# Tuning a minibinder against ribosomal protein uS7m

The target is small ribosomal subunit protein uS7m, from Chromadorea.

Target sequence: MTTKLARFAQKRWISSTTSTSNMYDPRVFRDPVTNVQELRKPLDSDDERNFLFLKAMKSDATPVFYRDHVIDKLIRVCTKDGEKETSRKNVLSALEIIKRRQYKAWAKASEEEKKSIELDPFLVAKKGIKNCHPLMKLQGVTRGGTTYQVPFPIEEPEAEFRAMKMMRDICRVRSKHGETHFKDILATELLAASQNEGSTIQAKQELHKTCEANRAYAHYRA

Starting binder: QNPLDRVYIYYKRLYLRLRRAAREHPGDEEAQRKYRNFRRWFLRFEKIYLRYMARERRERGENQ

Backbone model:
């Protein structure tokens, strides 16, 4: 029984001479990697770093390039009552869940299917959020005592925020009505969104359909 | 199938109509004001829309 754990631990530093097509991802290290050449090397498929828990950069950690702007913003958007550390744990746990799901799918996939499976949970999450970016919002304009919801274009920073807020709100509602933790729901939603599926994508599509229906209200902006 | 296509077509037509009115009636302050107000946000929307459509086309048919 004890020999299983000892053998795995002793293989922690597996040789990188068995080359793979995977790019090296420093975000899967427990300690930061400071060598630029190491940062660019692909990981072997059996490298133990593929299975280690993801760590956010802490205040004592350098270099800065291990931080991800989109994930940092998602953590801020998901923060409730100033409890940023709780949000960080939830978001990073969601990324870990995505990582494990993707490696499980990859391990069972044929060689052809393996090429289409994204193993980096940060890239999955960023693509999911990007796919949820709305191009327009509805803004109320009052005329003659009636408020009209007028379509209004939005730039990428606001689109990113609205995508994150939409996903957060959907995941929070589901967490309240189910026995599933927020982190599990967020992981599922991020993964679905990366494939242009899920409730957040549907919400974006419904918003754009409402913008189409209200397009004539453009006159209230002239 | 993309609902924003109909939004863009409608807004482009409205923009062109307002531009024509402003050009044909340079002394009409209401026509000038309507054109200036709508032009600013329409040009912003057109840039966002065309960039999005170009990106979407690339992702669907990049290797055609």
């Amino acid at each position: 029984m004890t020999t299983k754990l000892a053998r795995f631990a002793q293989k922690r530093w597996i040789s990188s001479t068995t080359s793979t097509s995977n790019m090296y991802d420093p975000r899967v290290f427990r300690d930061p990697v400071t060598n630029v050449q190491e940062l660019r090397k692909p990981l072997d498929s059996d490298d133990e770093r593929n299975f280690l828990f993801l760590k956010a950069m802490k205040s004592d950690a350098t270099p800065v390039f291990y931080r991800d702007h989109v994930i940092d913003k998602l953590i801020r958007v998901c923060t409730k009552d100033g409890e940023k550390e709780t949000s960080r744990k939830n978001v990073l746990s969601a990324l870990e869940i995505i990582k494990r799901r993707q490696y499980k799918a990859w391990a069972k996939a044929s060689e052809e299917e393996k090429k289409s499976i994204e193993l980096d949970p940060f890239l999955v999450a960023k693509k999911g959020i990007k796919n949820c970016h709305p191009l327009m919002k509805l803004q109320g304009v009052t005329r003659g005592g009636t408020t009209y919801q007028v379509p209004f274009p939005i730039e990428e920073p606001e689109a990113e925020f609205r995508a994150m807020k939409m996903m957060r709100d959907i995941c929070r509602v589901r967490s309240k009505h189910g026995e599933t933790h927020f982190k599990d729901i967020l992981a599922t939603e991020l993964l679905a969104a990366s494939q242009n599926e899920g409730s957040t994508i549907q919400a974006k599509q419904e918003l754009h359909k409402t913008c189409e229906a209200n397009r004539a209200y453009a006159h209230y902006r002239a | 199938q993309n609902p924003l296509d109909r939004v863009y077509i409608y807004y482009k037509r409205l923009y062109l109509r307002l531009r024509r009115a402003a050009r044909e009636h340079p002394g009409d302050e209401e026509a000038q004001r309507k054109y200036r107000n709508f032009r600013r946000w329409f040009l912003r929307f057109e840039k966002i829309y065309l960039r999005y459509m170009a990106r979407e086309r690339r992702e669907r048919g990049e290797n055609q």

Every structure here is computed, and every effect on binding is judged from those models rather than measured.

## 1. p.Lys34His/p.Trp41Phe

On the binder's second helix, Lys34 grazes target Ala222, while Trp41 rests against target Pro153 and Arg221. Does this mutant gain or lose affinity?

It is predicted to gain, and becomes the parent sequence, the base for further substitutions. Phe41 keeps both neighbours and adds target Ala218, while His34 has no steady partner. Binder Tyr11 also gains a hydrogen bond to the backbone of target Arg215. The smaller ring may let the helices seat better, though neither substitution is tested alone.

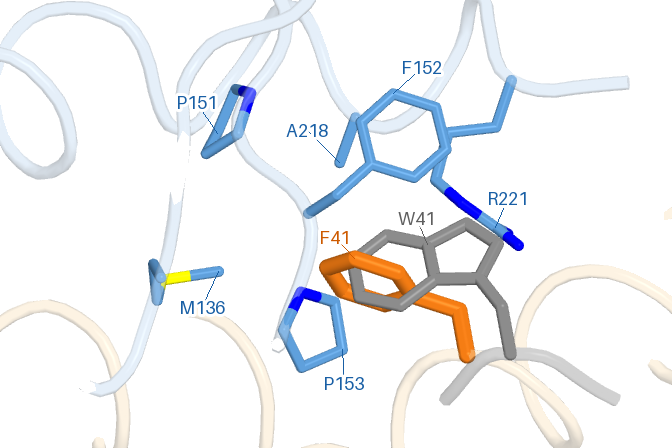
p.Trp41Phe, old side chain gray and new orange, with target residues including Pro153, Ala218 and Arg221 in blue. Only one of the repeated predictions is pictured each time, with dashes for its possible hydrogen bonds; a bond that most other predictions lack is treated as absent in the text.

## 2. p.Arg44Lys/p.Ile48Ala

Further along that helix, Arg44 touches target Pro153, and Ile48 lies against target Leu135, Pro153 and Ile154. What happens to complex formation?

It is predicted to be strongly disfavoured. Lys44 forms a salt bridge with target Glu155, but Ala48 only brushes Leu135. Both positions let go of Pro153, and in this pose the new charge pair apparently cannot compensate.

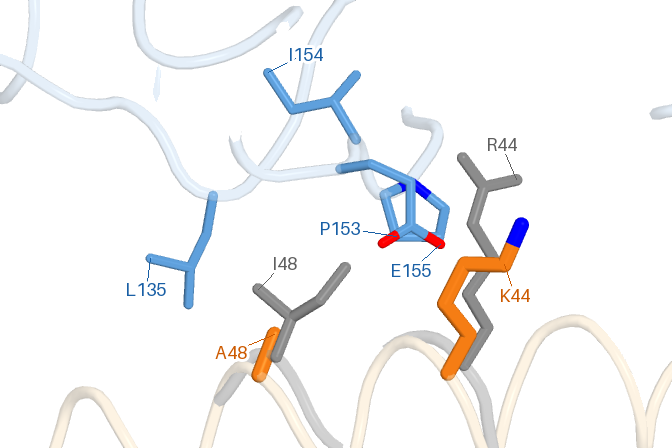
p.Arg44Lys/p.Ile48Ala beside target Leu135, Pro153, Ile154 and Glu155.

## 3. p.Pro3Val/p.Leu16Gln/p.Asn37Asp

Pro3, starting the binder's first helix, meets target His208, Lys209 and Glu212. Leu16 has no steady target contact, and Asn37 skims target Arg221. Does this trio do anything to binding?

Yes, it strengthens predicted binding, and all three enter the parent sequence. Val3 trades Lys209 for target Met136, which binder Val7 now reaches too. Asp37 touches target Ala222, and Gln16 stays off the interface. Better hydrophobic cover for the methionine is a plausible reason.

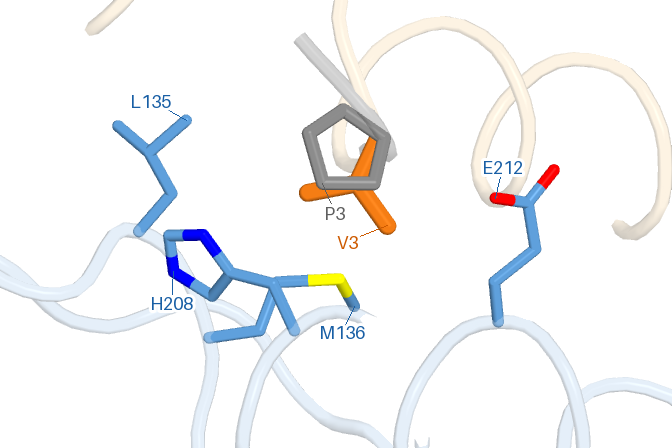
p.Pro3Val near target Met136, His208 and Glu212, with the old binder laid onto the new pose.

## 4. p.Val3Ala/p.Asp37Phe/p.Phe41Leu/p.Arg51Val

Val3 touches target Met136, His208 and Glu212, and Asp37 target Ala222. Phe41 now sits against target Val150, Phe152 and Arg221, while Arg51 pairs with target Glu155. Does this mutant enhance binding?

No, predicted binding drops sharply. The binder shifts: Ala3 loses Met136, Phe37 meets Arg221, Leu41 lies on target Phe152 and Pro153, and Val51 loses the salt bridge. Binder Tyr11's hydrogen bond goes too. Smaller side chains at 3 and 41 may hold the helices less firmly.

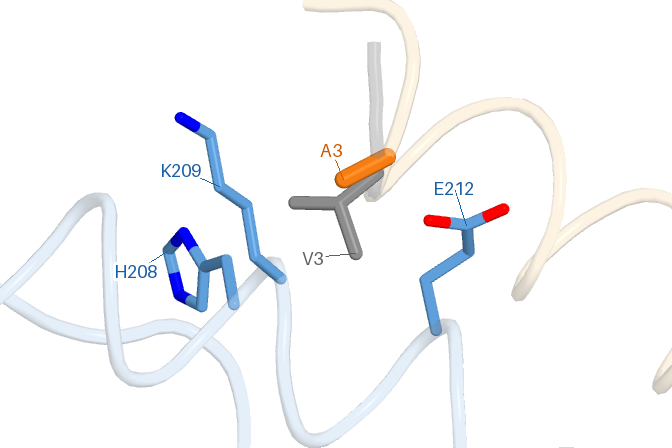
p.Val3Ala near target His208, Lys209 and Glu212, with the old binder laid onto the new pose.

## 5. p.Tyr11Arg/p.Phe41Leu

Tyr11, on the first helix, lies against target Arg215 and Ala218 and hydrogen-bonds to the Arg215 backbone. Phe41 contacts target Val150, Phe152 and Arg221. Does replacing both favour binding or disfavour it?

The prediction heavily disfavours it. The binder finds no reliable placement, so there are no new contacts to read. Two aromatic rings are gone, and a positive charge near Arg215 could add repulsion.

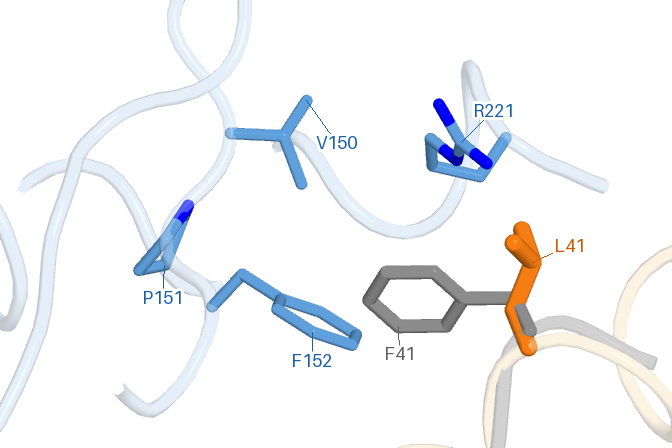
p.Phe41Leu laid onto the parent's pose, near target Val150, Phe152 and Arg221.

## 6. p.His34Phe/p.Phe41Tyr/p.Arg55Gly

His34 now touches target Ala222, Phe41 sits by target Val150 and Phe152, and Arg55 forms a salt bridge with target Glu156. Is affinity gained or lost?

A great deal is predicted to be lost, and the docking becomes uncertain. Tyrosine's hydroxyl may fit poorly among those nonpolar neighbours, while glycine removes a charge pair and tends to loosen helices. The effects cannot be separated.

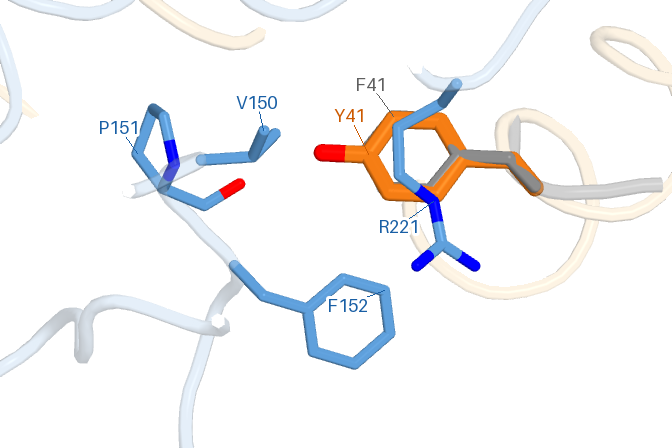
p.Phe41Tyr laid onto the parent's pose, near target Val150, Phe152 and Arg221.

## 7. p.Leu4Lys/p.Tyr11Ile/p.Arg44Leu

Leu4 covers target Leu135 and Met136, and Tyr11 holds target Arg215 and Ala218. Arg44 leans on target Phe152, near the like charge of Arg221. How does complex formation respond?

It is predicted to be much less favourable, with no convincing bound arrangement. Lysine brings charge to a greasy patch and isoleucine cannot make tyrosine's hydrogen bond, which probably outweighs any relief of repulsion at 44.

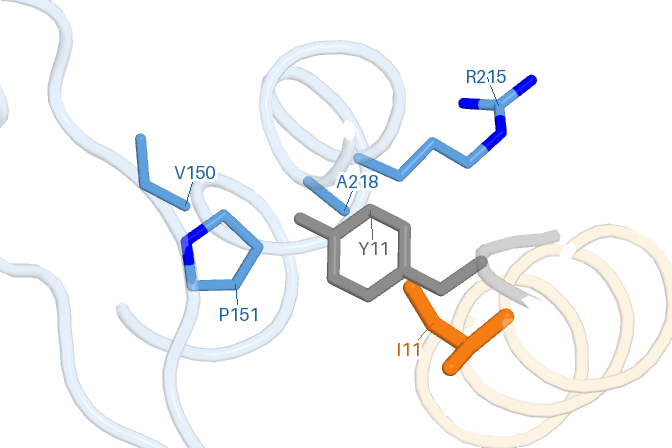
p.Tyr11Ile with target Val150, Pro151, Arg215 and Ala218.

## 8. p.Ala21Glu/p.Ala31Ile/p.Ile48Ala/p.Glu59Arg

Binder Ala21, Ala31 and Glu59 make no steady target contact, whereas Ile48 now touches target Phe152, Pro153 and Glu155. Do these substitutions affect binding at all?

Yes, modelled binding strengthens, and all four join the parent sequence. Ala48 keeps Phe152 and Pro153, the other three remain off the interface, and binder His34 gains a hydrogen bond to the backbone of target His219. Unlike in mutant 2, alanine here stays against Pro153, so its effect seems to depend on context. The outlying substitutions might help by adjusting the binder's own fold.

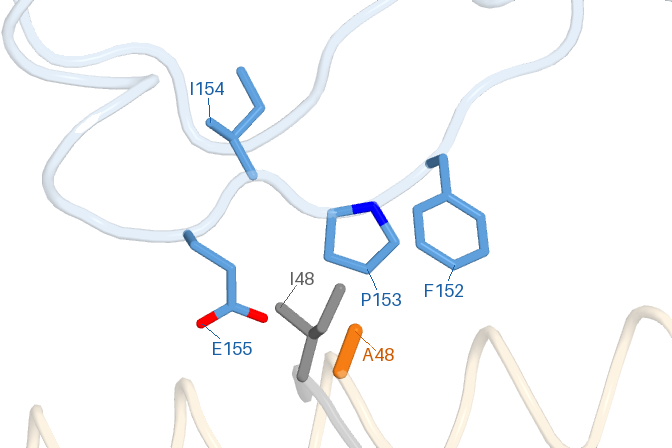
p.Ile48Ala beside target Phe152, Pro153, Ile154 and Glu155.

## 9. p.Tyr10Trp/p.Tyr11Met

Both binder tyrosines lie against target Arg215. Tyr10 hydrogen-bonds to target His219, and Tyr11 to the Arg215 backbone. Does this pair enhance binding?

No, it greatly reduces predicted binding, leaving the binder without a dependable position. Both replacements are large, but neither has a hydroxyl, suggesting that bulk alone is not enough here.

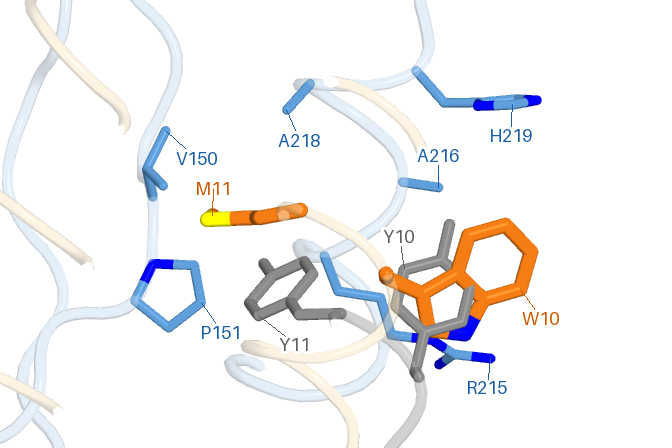
p.Tyr10Trp/p.Tyr11Met with target Arg215, Ala218 and His219.

## 10. p.Glu30Asp/p.Phe41Met/p.Arg44Lys

Glu30 forms a salt bridge with target Arg221, Phe41 now nestles against target Val150 and Ala218, and Arg44 rests on target Phe152. Do these chemically modest swaps favour binding or disfavour it?

They strongly disfavour it in the model. The pose moves, Asp30 loses Arg221, Met41 turns to target Pro153 and Arg221, and Lys44 just grazes target Glu155. Aspartate may be too short, and flexible methionine a poor stand-in for a flat ring.

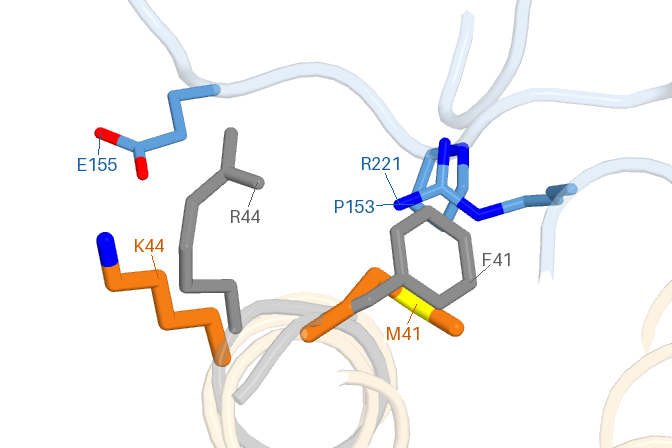
p.Phe41Met/p.Arg44Lys near target Pro153, Glu155 and Arg221, with the old binder laid onto the new pose.

## 11. p.Val7Ile/p.His34Asn/p.Arg44Lys

Val7 touches target Met136 and Glu212. His34 bonds to the backbone of target His219 and leans on Arg221, while Arg44 meets target Phe152. Does affinity rise or fall?

Neither: predicted affinity is about the same, so the parent sequence stays. Ile7 adds target Cys211, while Asn34 and Lys44 keep only glancing contacts. Gains and losses may cancel. Lys44 can evidently be tolerated, so it is unlikely to explain mutants 2 and 10 by itself.

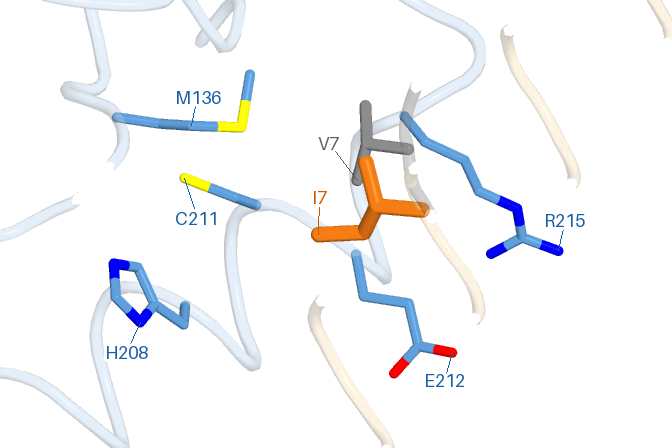
p.Val7Ile among target Met136, Cys211 and Glu212.

## 12. p.Leu14Tyr/p.His34Lys/p.Phe41Asp/p.Arg44Ile

Leu14 and His34 both engage target His219. Phe41 touches target Val150 and Ala218, and Arg44 target Phe152. What is the outlook for complex formation?

It is predicted to be markedly disfavoured. Tyr14 keeps His219, Lys34 only brushes target Ala222, and Ile44 moves to target Glu155. Asp41 gains a salt bridge with target Arg221 but leaves Val150 and Ala218, and binder Tyr11 loses its hydrogen bond. A charge pair seems a poor trade for the ring's packing.

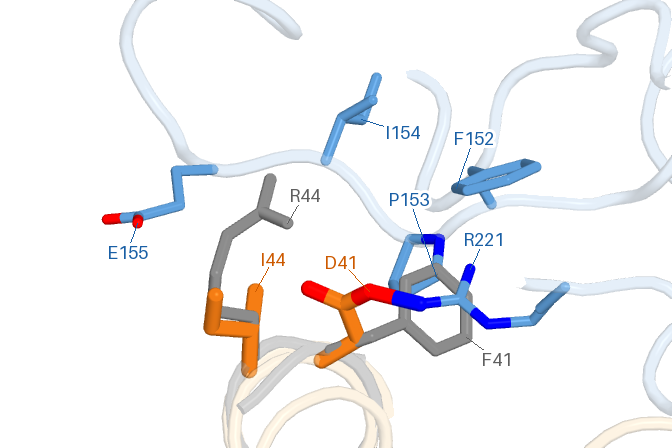
p.Phe41Asp/p.Arg44Ile near target Pro153, Glu155 and Arg221, with the old binder laid onto the new pose.

## 13. p.Ala48Met/p.Tyr52Asp

Ala48 sits against target Phe152 and Pro153, and Tyr52, roughly a helical turn later, covers target Leu135. Does changing them make any difference?

Yes, modelled binding weakens considerably. Met48 reaches further, adding target Ile154 and Glu155, but Asp52 has no steady partner, and binder His34 and Arg55 lose their hydrogen bonds to the target backbone. Uncovering Leu135 is a likely cost, and methionine's bulk may also nudge the helix.

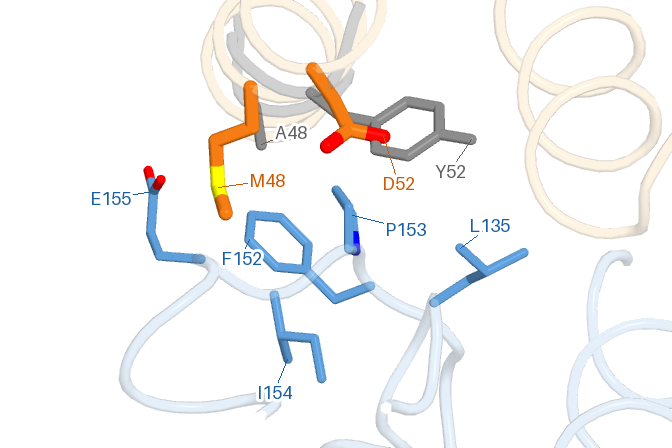
p.Ala48Met/p.Tyr52Asp beside target Leu135, Phe152, Pro153 and Glu155.

## 14. p.Arg33Asp/p.Arg51Phe

Binder Arg33 lies near the like-charged target Arg221, while Arg51 forms a salt bridge with target Glu155. Does this mutant enhance binding?

No, predicted binding is essentially unaltered, and the parent sequence is kept. Asp33 only skims Arg221, Phe51 has no steady contact, and binder Arg55 lets go of target Ile154 and Glu155. Relieved repulsion may offset the lost bonds, or these charges may simply matter little.

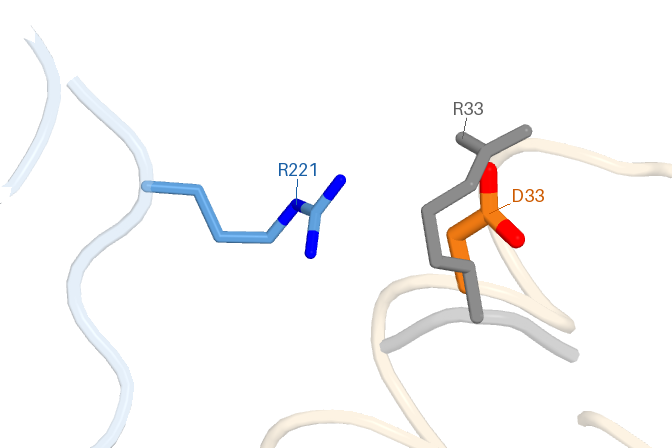
p.Arg33Asp beside target Arg221.

## 15. p.Val3Pro/p.Leu14Tyr/p.Glu30Asp

Val3 contacts target Met136, His208 and Glu212. Leu14 touches target His219, and Glu30 pairs with target Arg221. Is binding favoured or disfavoured?

It is computed to be strongly disfavoured. Tyr14 holds on to His219, but the binder shifts, Pro3 swaps Met136 for target Lys209, and binder Leu4 leaves Met136 as well. Asp30 again loses Arg221. This fits a role for valine at the methionine, though the lost salt bridge could matter as much.

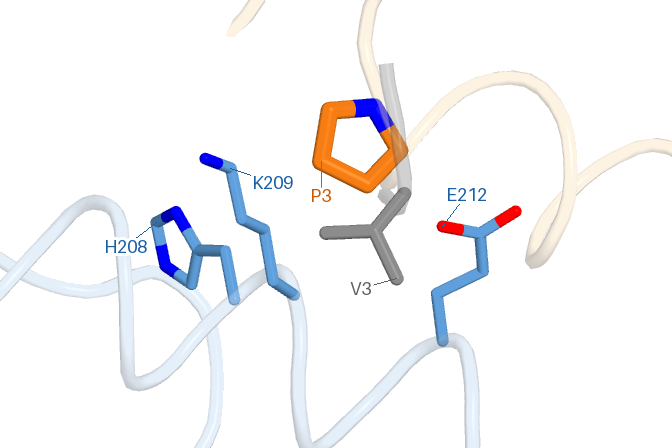
p.Val3Pro near target His208, Lys209 and Glu212, with the old binder laid onto the new pose.

## 16. p.Tyr11Glu/p.Leu14Gln/p.Phe38Ser/p.Tyr49Arg

Tyr11 engages target Arg215 and Ala218, Leu14 and Phe38 flank target His219, and Tyr49 grazes target Pro153. Does the mutant gain or lose affinity?

The predicted loss is large, and no trustworthy complex emerges. Glutamate could in principle pair with Arg215, but making all these side chains more polar probably strips away too much packing surface.

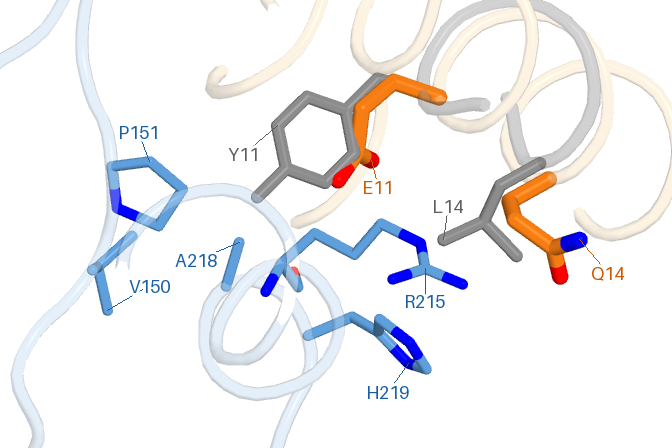
p.Tyr11Glu/p.Leu14Gln laid onto the parent's pose, near target Arg215, Ala218 and His219.

## 17. p.Phe38His/p.Ala48Val

Phe38 lies against target His219, and Ala48 against target Phe152 and Pro153. How does complex formation fare?

It is predicted to be disfavoured. Val48 adds target Ile154 and Glu155, but His38 has no steady contact, and binder Tyr10 and Leu14 also release His219. Losing that cluster plausibly outweighs the extra reach at 48.

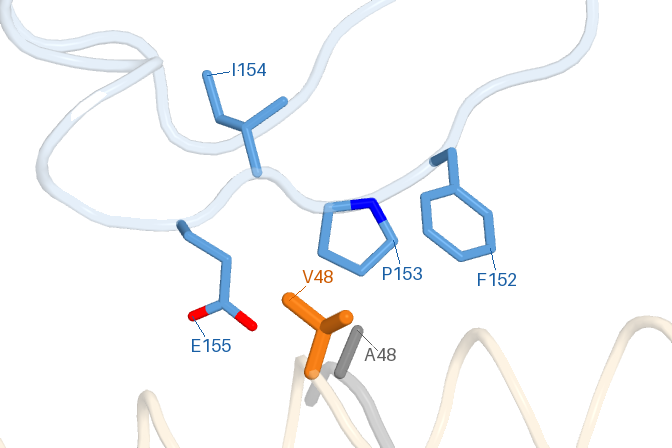
p.Ala48Val beside target Phe152, Pro153, Ile154 and Glu155.

## What this target wants

The best design is mutant 8, which also carries the substitutions from mutants 1 and 3. Its modelled interface is confident, and its predicted binding far better than the starting binder's.

Final binder: QNVLDRVYIYYKRLYQRLRREAREHPGDEEIQRHYRDFRRFFLRFEKAYLRYMARERRRRGENQ

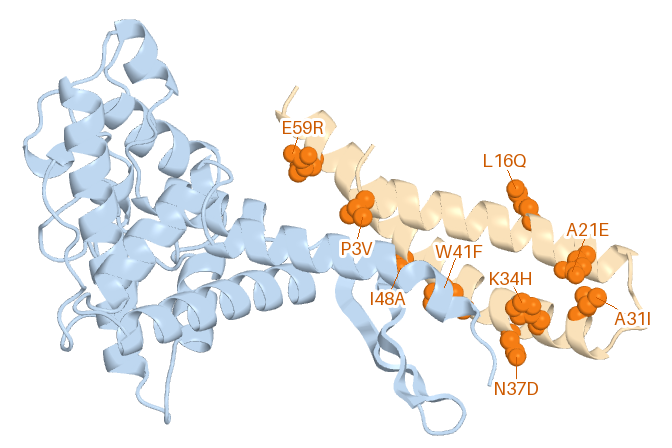
The final complex, target pale blue and binder pale orange, with side chains that differ from the start as orange spheres.

Substitutions always came in groups, so these preferences are inferences. The predictions most consistently favour two aromatic residues on the binder: Tyr11, hydrogen-bonded to the backbone of target Arg215, and Phe41, against target Val150 and Ala218. Every mutant that replaces either fares far worse.

They also favour nonpolar cover for target Leu135 and Met136, from binder Val3, Leu4, Val7 and Tyr52, and a cluster of binder Tyr10, Leu14, His34 and Phe38 around target His219. Binder Phe45 and a small Ala48 lie against target Phe152 and Pro153, and glutamate at 30 reaches target Arg221 where aspartate does not. Binder positions 33, 44 and 51 appear more forgiving, as does isoleucine at 7.

The models argue against putting charged or small polar side chains at binder positions 4, 11, 38, 41 and 52, and against giving up hydrophobic packing for a new salt bridge.